# An antibody Fv against glutathione S-transferase omega-1

The target is the GST C-terminal domain of human glutathione S-transferase omega-1.

Target sequence: DPYEKACQKMILELFSKVPSLVGSFIRSQNKEDYAGLKEEFRKEFTKLEEVLTNKKTTFFGGNSISMIDYLIWPWFERLEAMKLNECVDHTPKLKLWMAAMKEDPTVSALLTSEKDWQGFLELYL

Starting Fv, numbered sequentially along each chain: VH: QVQLQQSGPRLVRPSQTLSLTCAISGDSITKRFVYWSWIRQSPSRGLEWLGRTMFPDSSDNDYAVSVKSRITVNPDTSRNQFTLQLNSVTPEDTALYYCARSNVLLRHEPLEYWGQGTLVTVSS VL: QSALTQPASVSGSPGQSITISCTGTSSFSIIRLRVSWYQQHPDKAPKVLLYDLSNRPSGVSSRFSGSKSGNTASLTISGLQAEDQADYHCSSHTGSYLYVFGGGTKLTVL

Computed backbone of the complex, before any changes:
């Protein structure tokens, strides 16, 4: 569906800074940089929150999980381990989306290989 | 090559504090998004993860519920090492203690590198 | 007892395939979780064998494979060899803070 494809491209564009912010956070050396980077995460997550708010759906692709959700999820999956989960405290729909993704039985079955994921990370780092 | 070398006393009396050290070579305690963990092993409980730390903020430490009131894991950046302190030990804390490293960027964070193990006996 | 249940021992002959199970308990379900496996030879520290269910670190033989069905994860060792004789531990966690281990399985190669 061309409309759905256009919406997915728009969402990916709105998401596009998150991988580079993760790279910056990984390379950061002190707590002052952390606070600034966390605020940038909050700003970018607000953009994604607005998408979910406007669509009034649980998932970015609609009422059902779709390819766009699977492309975005790996970056959010690691937030807690990276101590960035506080950055979604101001984005309740995004937080609910994360909970729904964790509970989806298909997510664990469709996870890409670690090697493929490492290759994806190299494109943004 | 990453290597973890453990040291510390092998006998601790009940009610005292168990203290162990894990020295790191081939890597740095200040490496971002790498967790440094303590795990123990006993015949009755098998492997049991105790806690971990990640540079630069020890307020981000995670501890197992079973020991969180008694445990502290501290990095020592000047000596490239990290320590375990377990307070108020009892004979049930007798175990073979390991330190280990995991990487946040690997999915589900396997414990990739382990120290050689230190058998600690808690006895009067 | 352990939050994850493993058989205490398993045995096999060289060349055979064997499977070691790891089942969630009433206190810890793995239906929605991923499982890792560690190999431990006598007097040695554990070594990562598989992580995130089926990913093999560099240097781990393709004879080791992992899978999960419902609340049970399985480690399969094909073409069993004498050096596979060791203890095998499954592990899972909820989030990034807690590692949960099974009780371990002693594999004997006959």
């Amino acid at each position: 569906d061309p409309y759905e494809k256009a919406c997915q491209k728009m969402i990916l564009e709105l998401f596009s800074k998150v991988p580079s912010l993760v790279g910056s956070f990984i390379r950061s050396q002190n707590k002052e940089d952390y606070a600034g980077l966390k605020e940038e995460f909050r700003k970018e997550f607000t953009k994604l929150e607005e998408v979910l708010t406007n669509k009034k759906t649980t998932f970015f692709g609609g009422n059902s999980i779709s390819m766009i959700d699977y492309l975005i999820w790996p970056w959010f999956e690691r937030l807690e381990a990276m101590k960035l989960n506080e950055c979604v405290d101001h984005t309740p729909k995004l937080k609910l989306w994360m909970a729904a993704m964790k509970e989806d039985p298909t997510v664990s079955a469709l996870l890409t290989s670690e090697k493929d994921w490492q290759g994806f990370l190299e494109l943004y780092l | 090559q990453v290597q973890l070398q453990q040291s510390g006393p092998r006998l601790v009396r009940p009610s005292q504090t168990l203290s162990l050290t894990c020295a790191i070579s081939g890597d740095s305690i200040t490496k971002r998004f790498v967790y440094w963990s303590w795990i123990r092993q006993s015949p009755s409980r098998g492997l049991e993860w105790l806690g971990r730390t990640m540079f630069p903020d020890s307020s981000d430490n995670d501890y197992a519920v079973s020991v969180k009131s008694r445990i502290t894991v501290n990095p020592d950046t000047s000596r490239n090492q990290f320590t375990l302190q377990l307070n108020s030990v009892t004979p049930e804390d007798t175990a073979l203690y390991y330190c280990a490293r995991s990487n946040v960027l690997l999915r589900h964070e396997p414990l990739e590198y382990w120290g050689q193990g230190t058998l600690v006996t808690v006895s009067s | 007892q352990s939050a994850l249940t493993q058989p205490a021992s398993v045995s096999g002959s060289p060349g055979q395939s064997i499977t070691i199970s790891c089942t969630g308990t009433s206190s810890f379900s793995i239906i929605r979780l991923r499982v890792s496996w560690y190999q431990q030879h006598p007097d040695k520290a554990p070594k990562v064998l598989l992580y995130d269910l089926s990913n093999r670190p560099s240097g781990v033989s393709s004879r080791f494979s992992g899978s999960k069905s419902g609340n049970t994860a399985s480690l399969t060792i094909s073409g069993l060899q004498a050096e596979d004789q060791a203890d095998y531990h499954c592990s899972s966690h909820t989030g990034s803070y807690l590692y949960v281990f099974g009780g371990g399985t002693k594999l004997t190669v006959l």

All structures and outcomes here are computed predictions of binding, not measurements.

## CDR-H2 and CDR-L1

Q: What follows from VH P56→M/S58→D in CDR-H2, together with VL I31→G in CDR-L1?

A: The variant scores slightly above the start and becomes the incumbent, the design on which further trials build. VH P56 lay against target Y34, whereas the methionine rests on target K83. Neither of the other positions holds a steady contact, before or after. The pose shifts, bringing VH L105 onto target M82 while several hydrogen bonds involving backbone are lost, so no one substitution can take the credit.

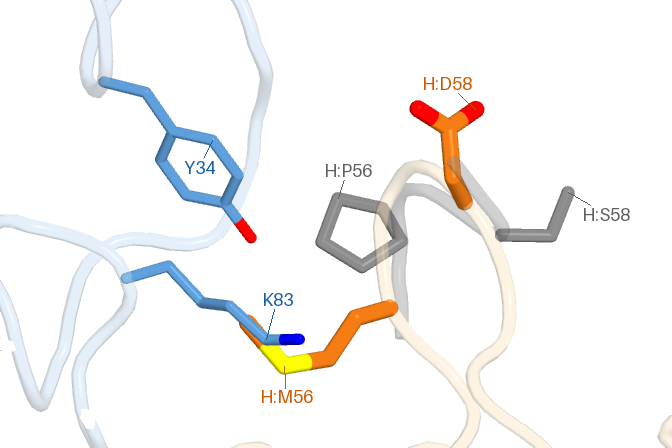
VH P56→M/S58→D near target Y34 and K83, with old side chains gray, new ones orange and target residues blue. Throughout, dashed lines are the polar contacts of just the one model drawn; the description keeps to bonds found in a majority of the models.

Q: How does VH M56→F fare alongside VL R32→G/L33→V in CDR-L1?

A: It underperforms slightly in silico. A rigid ring replaces the flexible methionine on target K83, and VL R32, which grazed target E103, loses its side chain. VL L33 had no stable contact. The variant cannot be placed reliably, so its new contacts are unknown.

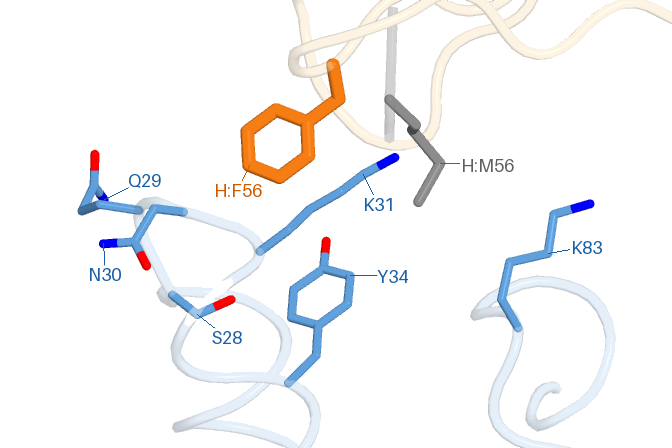
VH M56→F with target K31, Y34 and K83.

Q: What is the effect of VH T30→S/S59→W/D60→E, in CDR-H1 and CDR-H2, with VL L33→N?

A: The set is expected to enhance affinity and becomes the incumbent. Where VL L33 had no lasting partner, asparagine lies against target S108 and hydrogen-bonds to its backbone, which a leucine side chain cannot do. VH E60 keeps the salt bridge to target K83, and VH positions 30 and 59 remain unengaged. The new hydrogen bond is a plausible contributor, though it is not tested alone.

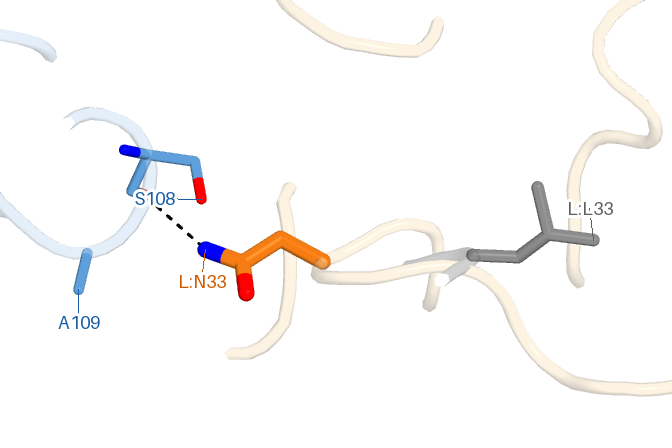
VL L33→N beside target S108 and A109, with the old binder laid onto the new pose.

Q: What happens with VH D58→S/E60→D, plus VL G95→N in CDR-L3?

A: The design scores far below the incumbent. In the incumbent, VH D58 now forms a salt bridge with target K31, as VH E60 does with target K83, while VL G95 has no steady partner. Removing one charge and shortening the other side chain may weaken both pairings, but no dependable pose confirms this.

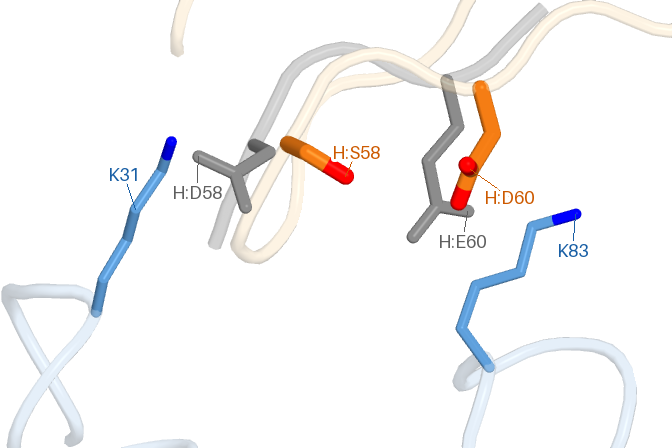
VH D58→S/E60→D with target K31 and K83, the old binder overlaid on the new pose.

## CDR-H3, CDR-L2 and CDR-H2

Q: How does VH R107→N in CDR-H3 perform with VL Y51→N/N55→Y/S58→R, in and beside CDR-L2?

A: It is predicted to be strongly deleterious, and its pose is uncertain. VH R107 formed salt bridges with target E77 and E114. The framework residue VL Y51 hydrogen-bonded to target E114 and Q118, VL N55 to target Q118, and VL S58 to target E122. Disturbing so much of this polar network at once probably explains the loss.

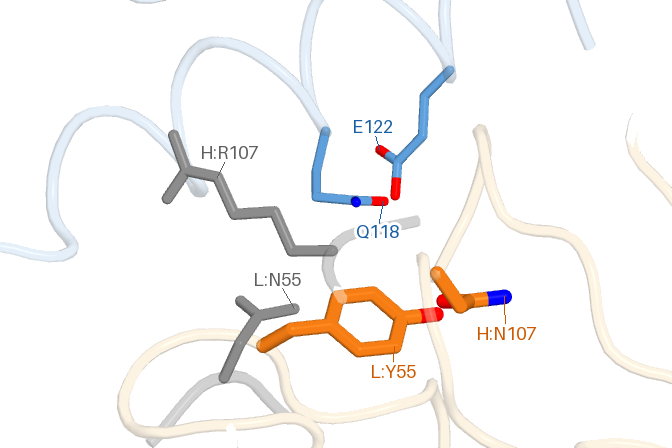
VH R107→N and VL N55→Y with target Q118 and E122, the old binder overlaid on the new pose.

Q: What comes of VH M56→V/D57→E/L105→K with VL P57→Q?

A: The modelled interface deteriorates. In CDR-H3, VH L105 nestled among target I26, M82 and L121; lysine retains only I26, suggesting that a charge suits this greasy patch poorly. In the shifted pose, VH V56 meets target F25 instead of K83, and VL Q57 loses proline's faint contact with target Q118. VH E57 gains a salt bridge to target K38, but those from VH E60 to target K83 and VH R107 to target E77 disappear.

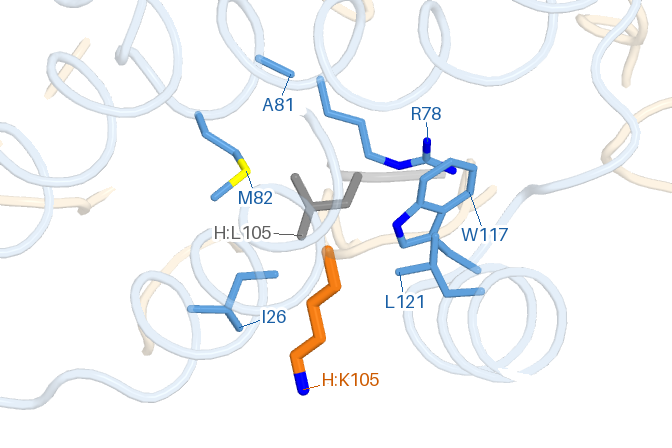
VH L105→K among target I26, M82, W117 and L121.

Q: What does VH M56→L do alone?

A: It is predicted to be neutral, and the incumbent keeps methionine. Leucine rests on target K83 just as methionine does, so either seems able to cover the lysine's hydrocarbon stem. New CDR-H3 contacts, including VH L105 on target A81, bring no net advantage.

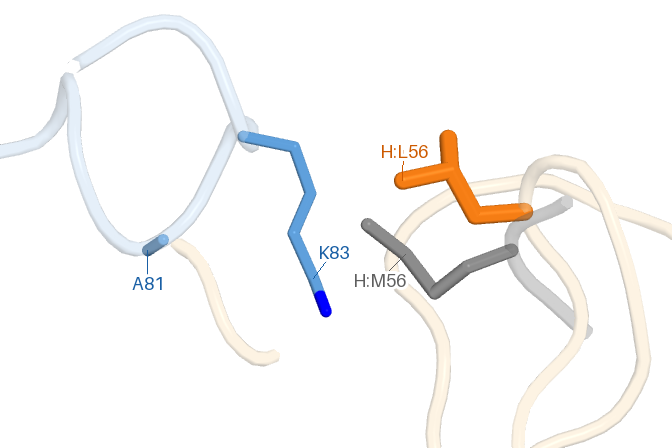
VH M56→L beside target A81 and K83.

Q: Where does VH D57→W/L106→T with VL D52→R/S58→N stand?

A: It falls far below the incumbent in silico. VL D52 sat near the like-charged target E114, so arginine might seem helpful. However, the set also alters VH L106, which touched target L121, VL S58, which bonded to target E122, and VH D57, whose backbone bonded to target K31. Without a trustworthy pose, the cause stays open.

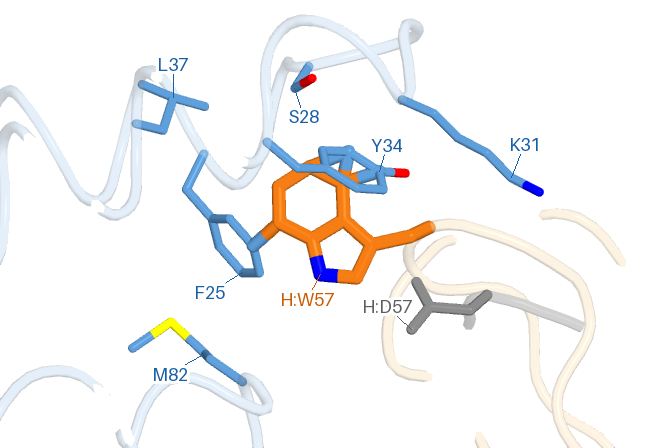
VH D57→W with target F25, K31 and Y34.

Q: What results from VH H108→S in CDR-H3 with VL N55→S/G95→S?

A: The variant scores level with the incumbent and is not carried forward. VL S55 only brushes target L111 and E114 and lacks asparagine's hydrogen bond to target Q118. The other two positions stay unengaged. Gains elsewhere, such as VH L105 against target W117, may compensate.

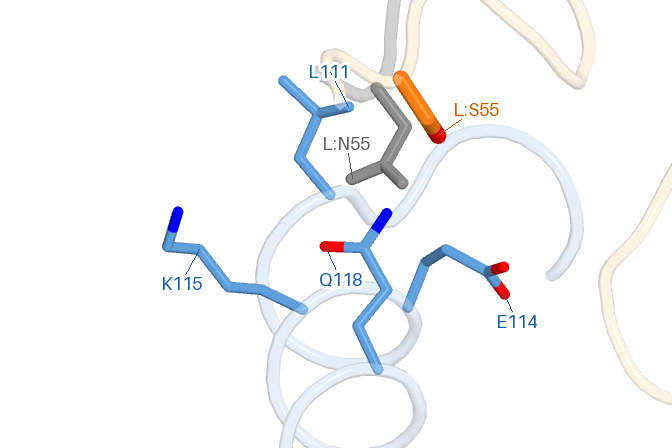
VL N55→S near target L111, E114 and Q118.

## CDR-L1, CDR-L3 and CDR-H1

Q: How does the design respond to VL R32→Y/S96→K/Y99→R?

A: These substitutions are expected to reduce affinity. In the incumbent, VL R32 hydrogen-bonds to the backbone of target D104 and leans on target S108, while the two CDR-L3 residues have no steady partners. Either losing that arginine or adding positive charge to CDR-L3 could be responsible; the pose is too uncertain to tell.

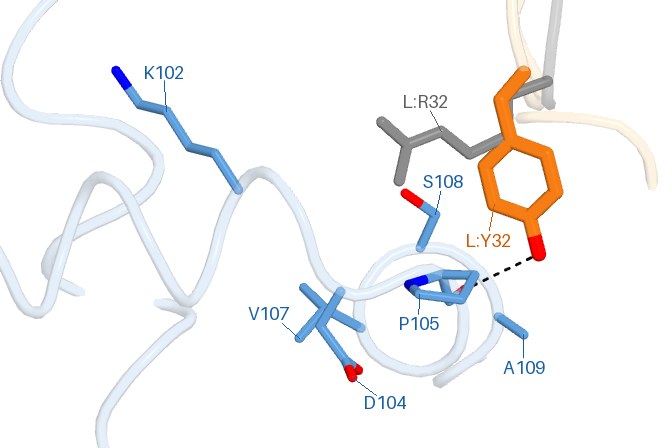
VL R32→Y with target K102, D104 and S108.

Q: What about VH R32→S/D57→E/L106→Y, spanning all three VH CDRs, with VL S54→W in CDR-L2?

A: The combination underperforms in silico and has no reliable pose. VH R32 lay against target F25 and Y34, hydrogen-bonding to Y34 and to the backbone of F25 and S28. Serine is probably too short to do the same. Larger rings also replace VH L106 at target L121 and VL S54 near target L111, so the blame cannot be assigned.

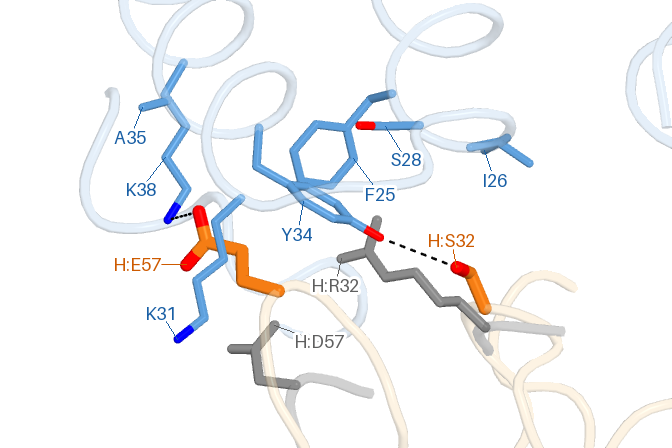
VH R32→S/D57→E with target F25, S28, K31 and Y34.

Q: And VH R32→S/M56→D with VL R32→Y?

A: A large drop in affinity is predicted. Both arginines that bonded to target backbone are gone, and a short carboxylate replaces the methionine on target K83. Aspartate could in principle pair with that lysine, but no credible pose shows it. Lost hydrogen bonding and packing are the likely costs.

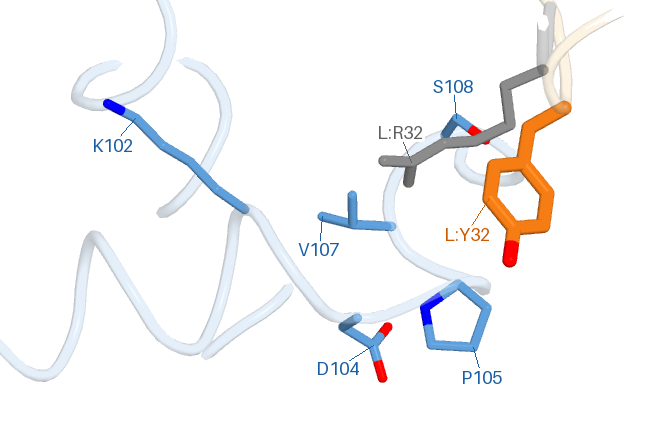
VL R32→Y near target D104, P105 and S108.

## CDR-H3 and the surrounding loops

Q: What is the outcome of VH F55→Y/N103→V, in CDR-H2 and CDR-H3, with VL S29→D in CDR-L1?

A: It scores below the incumbent. VH V103 settles against target L125, which asparagine only grazed, and the other two positions have no stable contact before or after. Elsewhere, VL N33 loses its hydrogen bond to target S108, while VH D57 gains one to target Y34. These contacts do not clearly explain the decline.

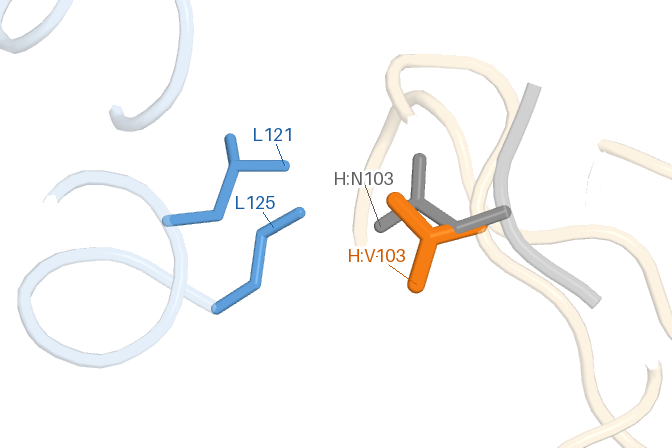
VH N103→V beside target L121 and L125.

Q: How does VH D57→W/L105→W/R107→L fare with VL S58→H?

A: It underperforms by a wide margin in silico. Leucine cannot reproduce the salt bridges from VH R107 to target E77 and E114, and tryptophan may be too large for the space VH L105 occupies among target I26, M82 and L121. Hydrogen bonds from VH D57 to target K31 and VL S58 to target E122 are also at risk. The new pose is unresolved, so these remain inferences.

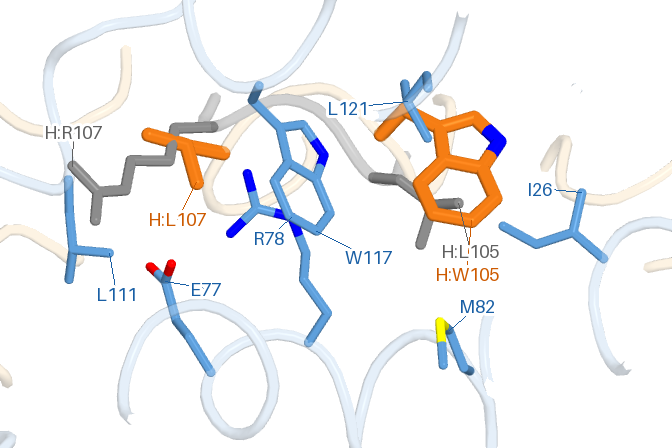
VH L105→W/R107→L with target I26, E77, M82 and W117.

Q: What does VH N103→L do alone?

A: The modelled interface improves, and this variant becomes the incumbent. Leucine sits against target L125, replacing a marginal contact with a hydrophobic one, and VH L105 gains packing with target A81 and W117. Here the credit belongs to one substitution. Valine also reached target L125, so either leucine's longer shape fits better or valine's companion substitutions masked a benefit.

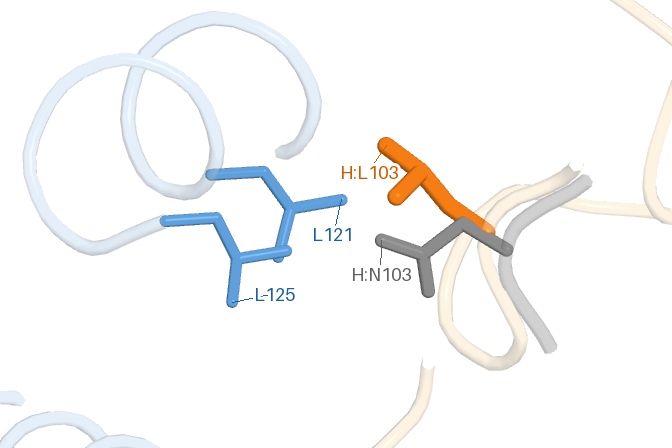
VH N103→L beside target L121 and L125.

Q: What follows from VH M56→G/L105→F with VL R32→Y/G95→S?

A: The set is expected to reduce affinity sharply, and its placement is unreliable. VH L105 is by now surrounded by target I26, R78, A81, M82, W117 and L121, with backbone hydrogen bonds to R78 and W117. Phenylalanine is hydrophobic too, but may not fit. Glycine also removes the side chain on target K83, whereas the two VL positions had little or no contact.

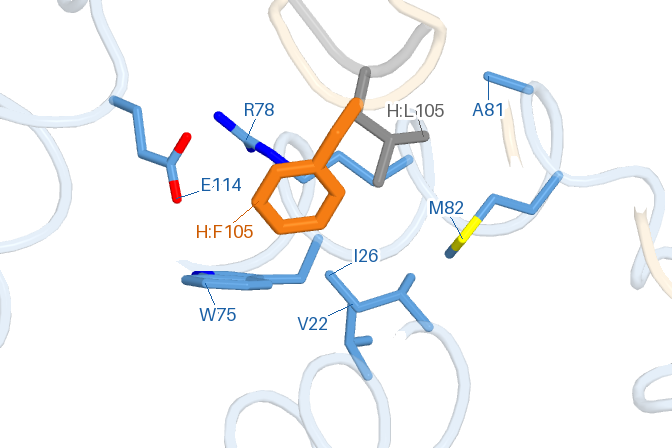
VH L105→F among target I26, R78, A81 and M82.

Q: How does VH M56→V/D57→W perform with VL N33→Y?

A: It scores far below the incumbent. VH M56 rested on target K83, VH D57 on target Y34, and VL N33 bonded to the backbone of target S108. Large aromatics may crowd the sites of the two small polar residues, although there is no firm pose to check.

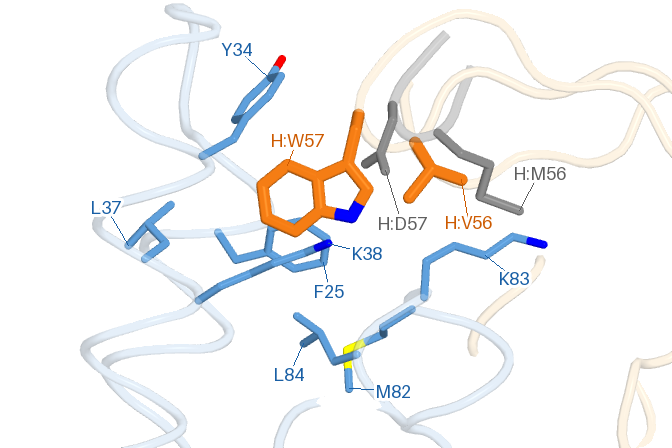
VH M56→V/D57→W with target F25, Y34 and K83.

Q: What happens with VH S30→T/V104→P, plus VL G95→S/L98→G in CDR-L3?

A: The modelled interface deteriorates markedly. Local contacts change little: VH P104 skims target A81 as valine did, VH T30 loses a faint contact with target Q29, VL S95 gains one with target E80, and VL position 98 stays unengaged. Elsewhere, despite some gains, VH R32 no longer packs against target F25, VH D58 loses target K31 and VH L103 leaves target L125. Proline may reshape CDR-H3, but its effect is not isolated.

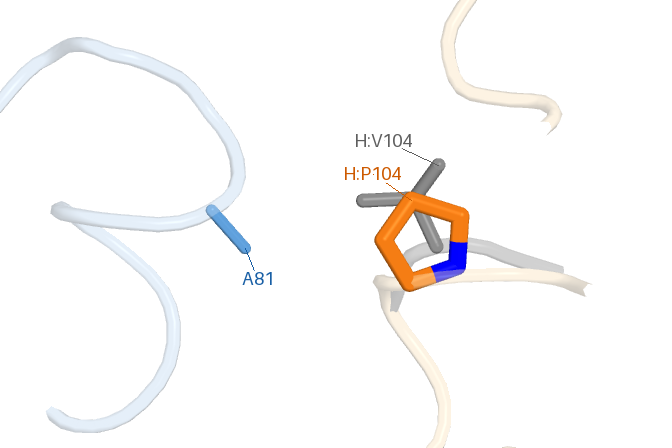
VH V104→P beside target A81.

## The whole interface

The best design carries VH T30→S/P56→M/S58→D/S59→W/D60→E/N103→L and VL I31→G/L33→N. It scores far above the start, and its interface is predicted with moderate confidence.

Its sequence: VH: QVQLQQSGPRLVRPSQTLSLTCAISGDSISKRFVYWSWIRQSPSRGLEWLGRTMFMDDWENDYAVSVKSRITVNPDTSRNQFTLQLNSVTPEDTALYYCARSLVLLRHEPLEYWGQGTLVTVSS VL: QSALTQPASVSGSPGQSITISCTGTSSFSIGRNRVSWYQQHPDKAPKVLLYDLSNRPSGVSSRFSGSKSGNTASLTISGLQAEDQADYHCSSHTGSYLYVFGGGTKLTVL

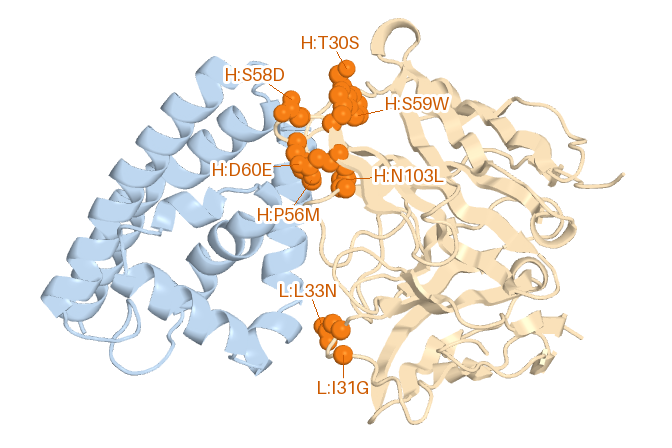
The final complex, with the target pale blue, the binder pale orange and side chains that differ from the start as orange spheres.

The predictions favor an aliphatic core in CDR-H3: VH L105 among target I26, M82, W117 and L121, VH L106 on target Q118 and L121, and VH L103 on target L125, the only gain traced to a single substitution. VH F33 adds aromatic packing against target F25, I26 and M82, and either methionine or leucine at VH 56 covers target K83.

Around that core, they favor complementary charges: VH D58 and E60 facing target K31 and K83, and VH R107 facing target E77 and E114. Hydrogen bonds run from VH R32 to target F25 and Y34, from VL N33 to the backbone of target S108, and from VL Y51 to target Q118.

The predictions disfavor lysine or aromatics at VH 105, tryptophan at VH 57, proline at VH 104, and giving up VH R32, D58 or R107. Each of these was tried only alongside other substitutions, so they are cautions rather than isolated effects.